A binder for this site has to cover a helical surface where leucine, valine, alanine and aromatic side chains lie among polar and acidic ones. The chemical problem is to shield the greasy parts from water without leaving the polar groups short of partners. The target is a Gp49 family protein from Bilophila, possibly just one domain of it, and the binder is a nanobody.

Target sequence: MSDLKTYIGVKRIQAEPQERNGKPGYRVIYGPDGYESWSPKDVFEAAYLPISRPDRLMVDDINDFINASDVHVEKRGEKSTLVEIEFPTGWKDYEVSSCVDPANYDEELGKQYALANIASRLWKTLGFVLQWADHGLKTT

Starting nanobody: EVQLVESGGGVVQPGGSLRLSCVASRITFGLFFMAWYRQTPGNQRDWLATIFFTDKTYYADSVKGRFTVSRDNAKNTVYLQMNSLRPEDTALYYCRDILRNYWGQGTLVTVSS

Folding the sequences together gives this model.
């Protein structure tokens, strides 16, 4: 029986586009010691997303992530808007926005309300990831 | 905790203009769903305008065409540009983070001759 255990980790890196041997890719810089590698374009882009600042998320980062997502909007009943979003990771999220009086139903307003709730949850989720990528885990 | 601080209120003649600002502290949150309200003594707060993080905007009929909401993400600031002001626009103006239900302290606008 093997003693292998499964681990996950996250990284914050810096990178720039760089061709190597005629192939598109990225020059990748790791951590404070400046270790470098090169990654093929398809491998790099499956693993990393840009953020606008090195140490915090901005509203524009969340908006960009949502704009890269697949959004479906559907009226449910007389007064509710259902939003289904599939993020670039393949993860899905759902939000429903409802008005009190069906006469006030406005699908676009409902969509914006739902997206704002989704964005707020994304802020927490991606903020957790960034904290981990930037600071690692505390040891005791 | 979010802290919202409005500014830019003052006294202005009818037909005048003012620009209100709402600055949010605590950069650990995003301003995804912001709104402006106003209140006269003895009345409930009235909704005026909303701005979403997508830059989609909505206005109450009473201010449509005269008021414009906008934002500057780099400054964590939302603005209310008020034009063609009328005496009935005299009120205490509040910004609100809808998702977190946080209110600022308000800034007073007085429109009088």
């Amino acid at each position: 029986m093997s003693d292998l255990k499964t681990y996950i980790g996250v990284k914050r890196i810096q990178a720039e586009p760089q061709e190597r041997n005629g192939k598109p890719g990225y020059r990748v810089i790791y951590g404070p010691d400046g270790y470098e590698s090169w990654s093929p374009k398809d491998v790099f882009e499956a693993a990393y997303l840009p953020i606008s600042r090195p140490d915090r998320l901005m509203v524009d980062d969340i908006n960009d992530f949502i704009n890269a997502s697949d959004v479906h909007v559907e009226k449910r009943g007389e007064k509710s808007t259902l939003v289904e979003i599939e993020f670039p990771t393949g993860w899905k999220d759902y939000e429903v926005s409802s008005c009190v009086d069906p006469a006030n139903y406005d699908e676009e307003l409902g969509k914006q309300y739902a997206l704002a709730n989704i964005a707020s949850r994304l802020w927490k989720t991606l903020g957790f990831v960034l904290q981990w990528a930037d600071h690692g885990l505390k040891t005791t | 905790e979010v802290q919202l601080v409005e500014s830019g209120g003052g006294v202005v003649q009818p037909g005048g203009s003012l620009r209100l600002s709402c600055v949010a502290s605590r950069i650990t949150f995003g301003l995804f769903f912001m709104a402006w309200y106003r209140q006269t003594p003895g009345n409930q707060r009235d909704w005026l305008a909303t701005i979403f993080f997508t830059d989609k905007t909505y206005y109450a009929d009473s201010v449509k065409g005269r008021f414009t909401v906008s934002r500057d993400n780099a400054k964590n600031t939302v603005y209310l540009q008020m034009n063609s002001l009328r005496p009935e626009d005299t009120a205490l103006y509040y910004c609100r983070d809808i998702l977190r239900n946080y209110w600022g302290q308000g800034t007073l606008v007085t429109v009088s001759s």

All structures and changes in binding described here come from a predictive model, and none is measured at the bench. Residues are numbered sequentially along each chain, without an antibody numbering scheme. Every mutation is in one of the nanobody's binding loops (CDRs), and each mutant is compared with the parent sequence, the best design up to that point.

At the start, the nanobody's F32 lies against target V59, I62, A116, A119, S120 and W123. Its F52 covers target L109, Q112, Y113 and A116, and framework residue N73 hydrogen bonds to target D60.

What does G30E do in CDR1? The predicted effect is strongly negative. The glycine only grazes target V59 and W123, and with glutamate the model finds no reliable way to dock the nanobody. A charge may be unwelcome beside these hydrophobic residues, or the loop may need glycine's flexibility.

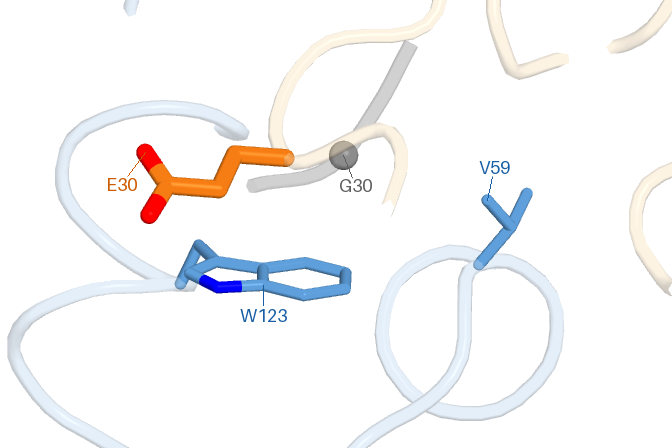
G30E near target V59 and W123, with the old residue in gray, the new one in orange and the target's residues in blue. Throughout, dashed lines are the polar contacts of just the one model drawn; the description keeps to bonds found in a majority of the models.

How does K56Y in CDR2 fare? Predicted binding is about the same, so the parent sequence stays. The lysine rests against target Q112, and tyrosine reaches E108 as well. Elsewhere, nanobody F29 settles against target W123 while nanobody L99 loses target N117, and these shifts bring no clear net benefit.

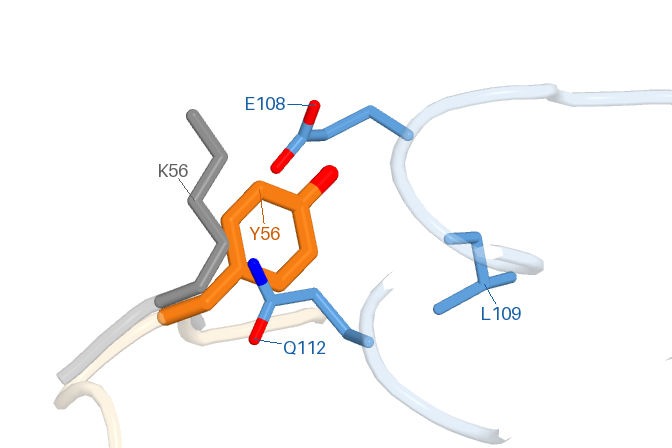
K56Y beside target E108, L109 and Q112.

What happens when F53Y adds a hydroxyl in CDR2? The mutant is far less likely to bind, by the model. The phenylalanine sits among target N63, I66, L115, A116 and A119, whereas the tyrosine version cannot be placed with confidence. This largely nonpolar pocket probably lacks the room or the hydrogen bond partner that a buried hydroxyl needs.

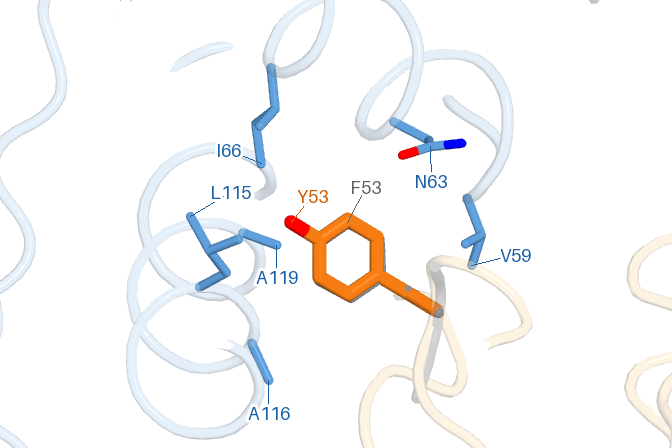
F53Y among target V59, N63, I66, L115, A116 and A119.

Does removing a methyl group in CDR2 with T54S matter? It is predicted to impair binding. Threonine both hydrogen bonds to target Q112 and nestles against it, while serine keeps only the hydrogen bond. The methyl group seems to supply a close fit that the hydroxyl alone cannot.

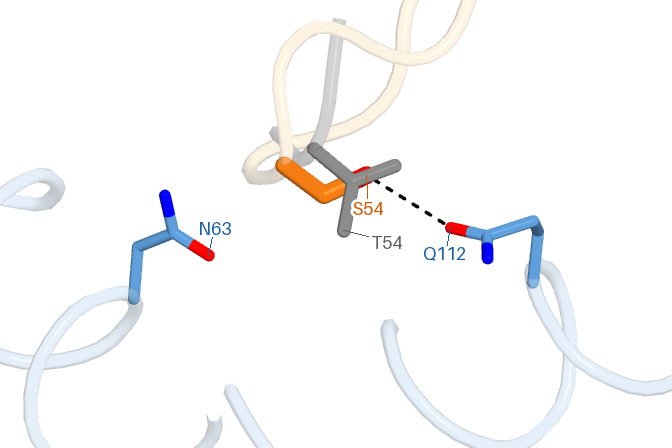
T54S with target N63 and Q112.

What comes of I27W, a larger side chain in CDR1? The predicted effect is neutral, and the mutation is not kept. Isoleucine has no consistent contact with the target, while tryptophan lies against target R56. Aromatic rings often pair well with arginine, but a new contact outside the main patch need not add anything.

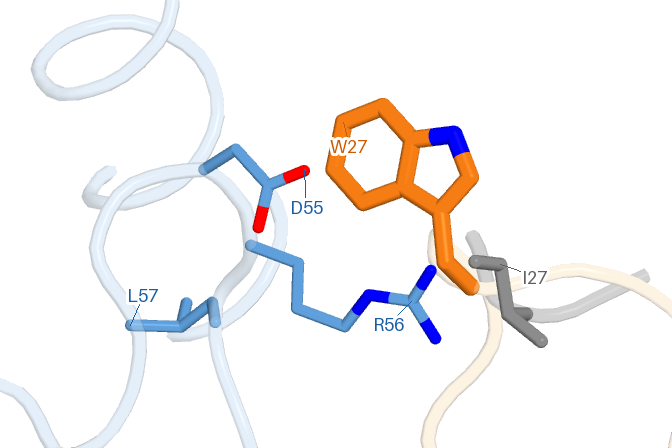
I27W near target D55, R56 and L57.

How does CDR2 respond to T54P? This mutant underperforms badly in silico. Threonine's hydrogen bond and snug fit with target Q112 give way to a complex too uncertain to interpret. Proline lacks the hydroxyl that serine retains and also constrains the backbone, either of which could explain its larger penalty.

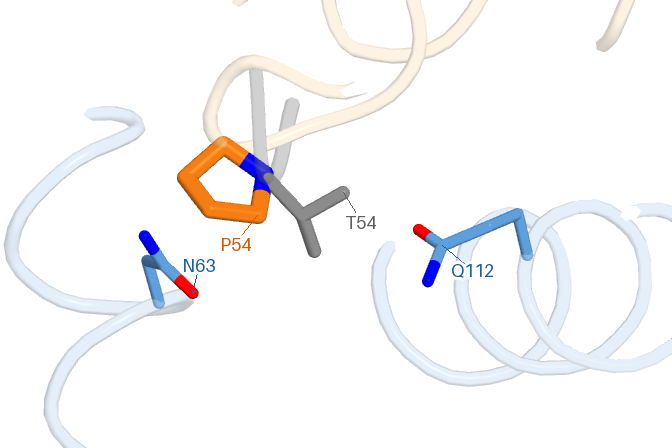
T54P laid onto the parent sequence's pose, with target N63 and Q112.

What follows from Y58K, which puts a charge in CDR2? The predicted effect is negative. Tyrosine lies against target L109 and hydrogen bonds to its backbone, and lysine trades both interactions for a salt bridge with target D106. An ion pair that must compete with water is probably poor compensation for the ring's fit.

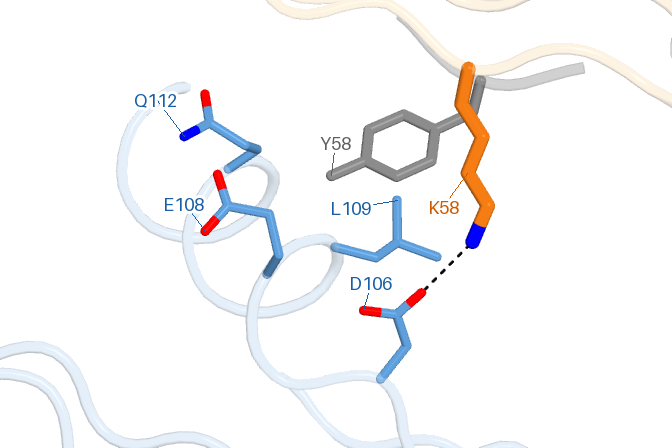
Y58K with target D106, E108, L109 and Q112.

And Y58I, a hydrophobic residue at the same position? It is predicted to impair binding severely. No dependable bound arrangement emerges, so nothing can be said about what replaces tyrosine's contacts with target L109. Hydrophobicity alone appears insufficient, perhaps because a short, branched side chain cannot mimic a long, flat one.

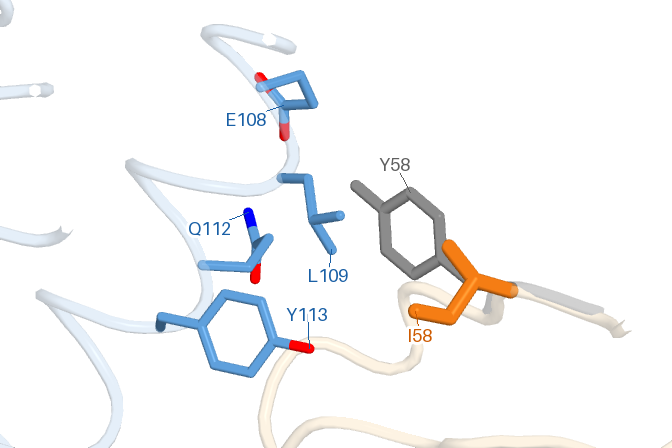
Y58I with target E108, L109, Q112 and Y113.

What is the effect of F29D in CDR1? By the model, binding becomes much less likely. The phenylalanine only brushes target W123, yet the aspartate mutant has no trustworthy placement on the target. So light a contact hardly explains the loss, and the ring may instead help hold CDR1 in shape.

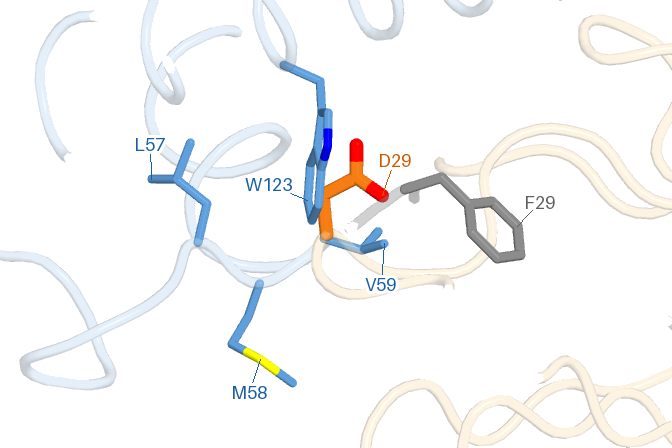
F29D laid onto the parent sequence's pose, near target L57, M58, V59 and W123.

How does CDR3 respond to I98P? The mutant outperforms the parent sequence in silico and takes its place. Neither isoleucine nor proline makes a lasting contact with the target, and neighboring L99 loses its contacts with target A116 and N117. The contacts do not explain the gain, though proline may steady a useful loop shape.

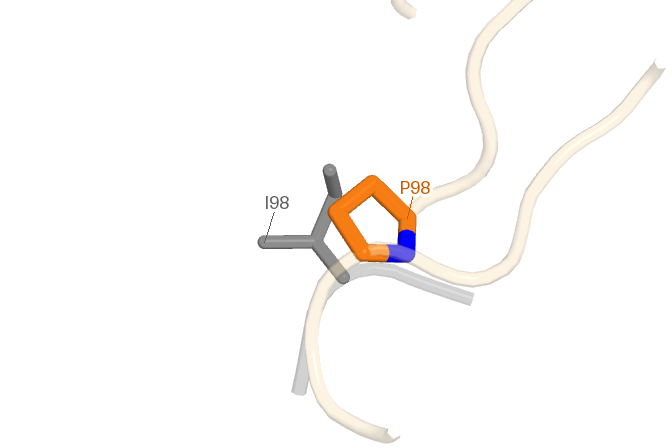
I98P, with no target residue close enough to be drawn.

With I98P carried forward, what does R100L do in CDR3? Its predicted effect is negative. In this parent sequence the arginine hydrogen bonds to target S120, whereas leucine finds no regular partner. Close packing is also lost between nanobody T54 and target Q112, and between nanobody N73 and target D60. The long polar side chain may help seat the whole interface.

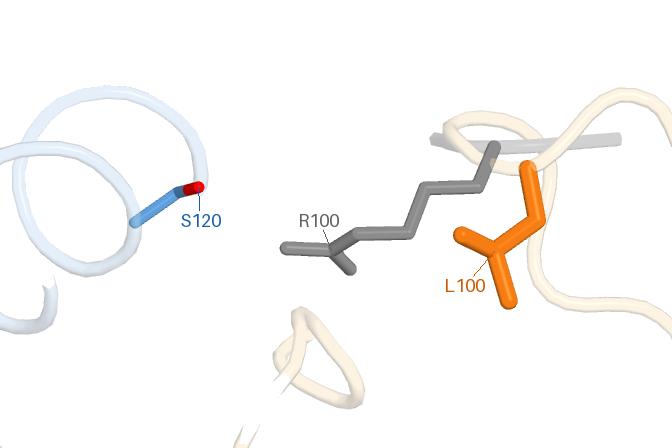
R100L beside target S120.

How does L31E in CDR1 compare? It underperforms in silico. Leucine and glutamate both merely skim target V59, but nanobody F53 loses a contact with that same valine. The cost may therefore be indirect, with the new charge disturbing the loop or the way it sits on the target.

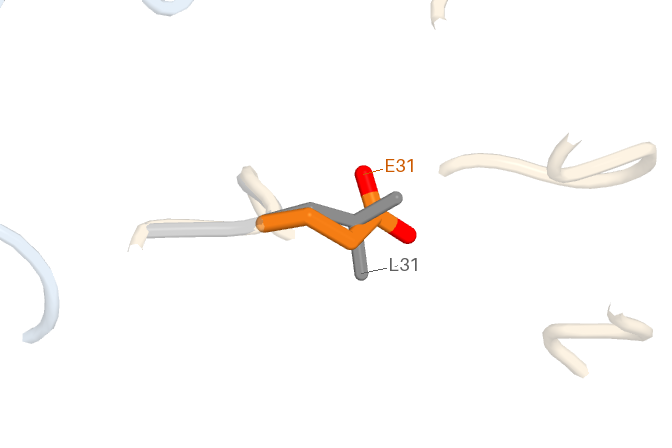
L31E, with no target residue near enough to be shown.

What about Y58L in CDR2? The predicted effect is strongly negative. Leucine touches target L109, as tyrosine does in this parent sequence, and nanobody N73 loses its packing against target D60. These small differences do not account for so large a drop. Together with the lysine and isoleucine mutants, the result suggests that tyrosine's shape, and possibly its hydroxyl, matters more than simply reaching L109.

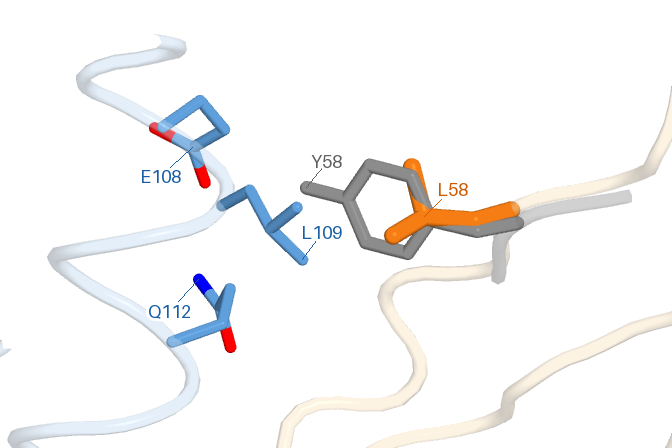
Y58L with target E108, L109 and Q112.

What does T54S do now that I98P is present? The mutant is again less likely to bind, by the model. Serine keeps the hydrogen bond to target Q112 but gives up threonine's packing there. Nanobody F53 and N73 also lose their packing against target V59 and D60, respectively. The same outcome in two backgrounds strengthens the case for the methyl group.

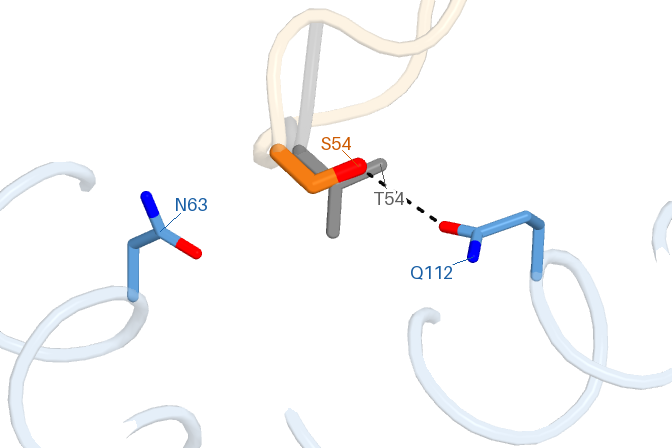
T54S in the I98P background, with target N63 and Q112.

And what does K56Y do now that I98P is present? It is predicted to improve binding and joins the parent sequence. Where lysine meets only target Q112, tyrosine spreads over E108, L109 and Q112, although nanobody N73 loses its packing against target D60. The broad ring plausibly covers the leucine and the carbon stems of the two polar residues. Since this mutation is neutral in the starting design, where it misses L109, its value seems to depend on the rest of the nanobody.

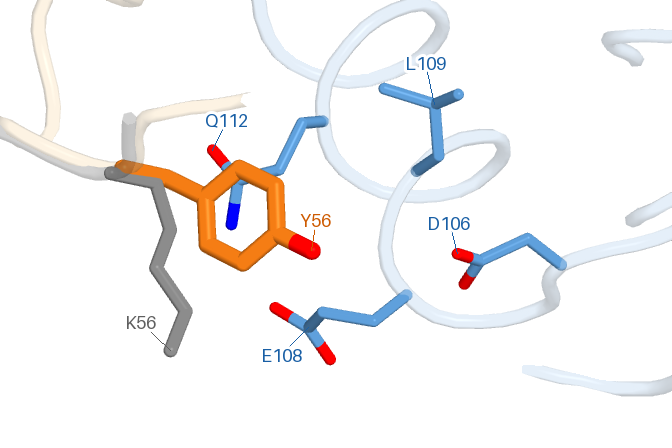
K56Y in the I98P background, with target D106, E108, L109 and Q112.

On top of I98P+K56Y, what comes of F33V in CDR1? The predicted effect is positive, and the mutation is kept. Phenylalanine presses against target Y113 and A116, while valine scarcely reaches them, and nanobody L99 regains its contact with A116. The bulky ring may crowd this part of the interface, so that a smaller side chain lets its neighbors settle.

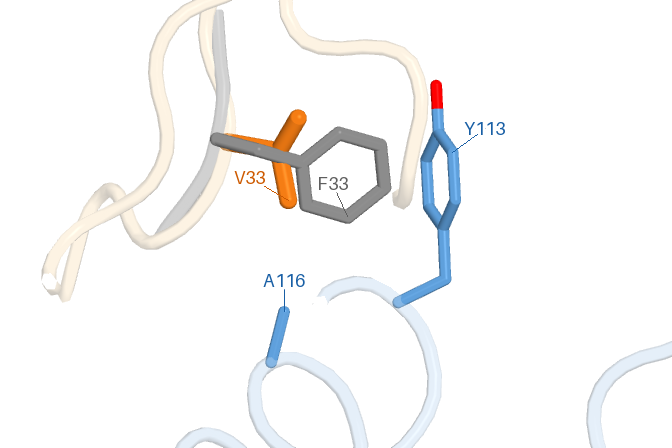
F33V beside target Y113 and A116.

The best design overall is F33V+K56Y+I98P. It far outperforms the starting nanobody in silico, and its interface is modelled with confidence.

Final nanobody: EVQLVESGGGVVQPGGSLRLSCVASRITFGLFVMAWYRQTPGNQRDWLATIFFTDYTYYADSVKGRFTVSRDNAKNTVYLQMNSLRPEDTALYYCRDPLRNYWGQGTLVTVSS

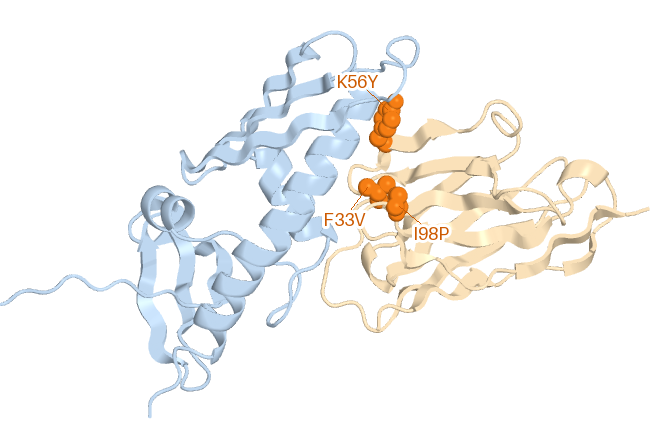
The final complex, with the target in pale blue, the nanobody in pale orange and the side chains of F33V+K56Y+I98P as orange spheres.

For this target, the predictions favor an aromatic core with a few well-placed polar groups. The nanobody's F32 covers the target patch around V59, I62 and W123, its F52 lies over L109, Q112 and Y113, and its F53 fills the mostly nonpolar pocket by I66 and L115. Tyrosine is preferred at nanobody position 58, against target L109, and also at 56, against E108 and Q112, once proline occupies 98. In that setting, valine suits position 33 better than phenylalanine. Nanobody T54, N73 and R100 supply hydrogen bonds to target Q112, D60 and S120, respectively. The roles of F32, F52 and N73 rest on modelled contacts alone, since none is mutated.

The predictions argue against acidic residues at nanobody positions 29 to 31, an added hydroxyl at 53, serine or proline at 54, lysine or branched aliphatic residues at 58, and leucine at 100. They also favor judging each mutation in its own background, because an added contact can bring nothing, while a residue that hardly meets the target can shift predicted binding either way.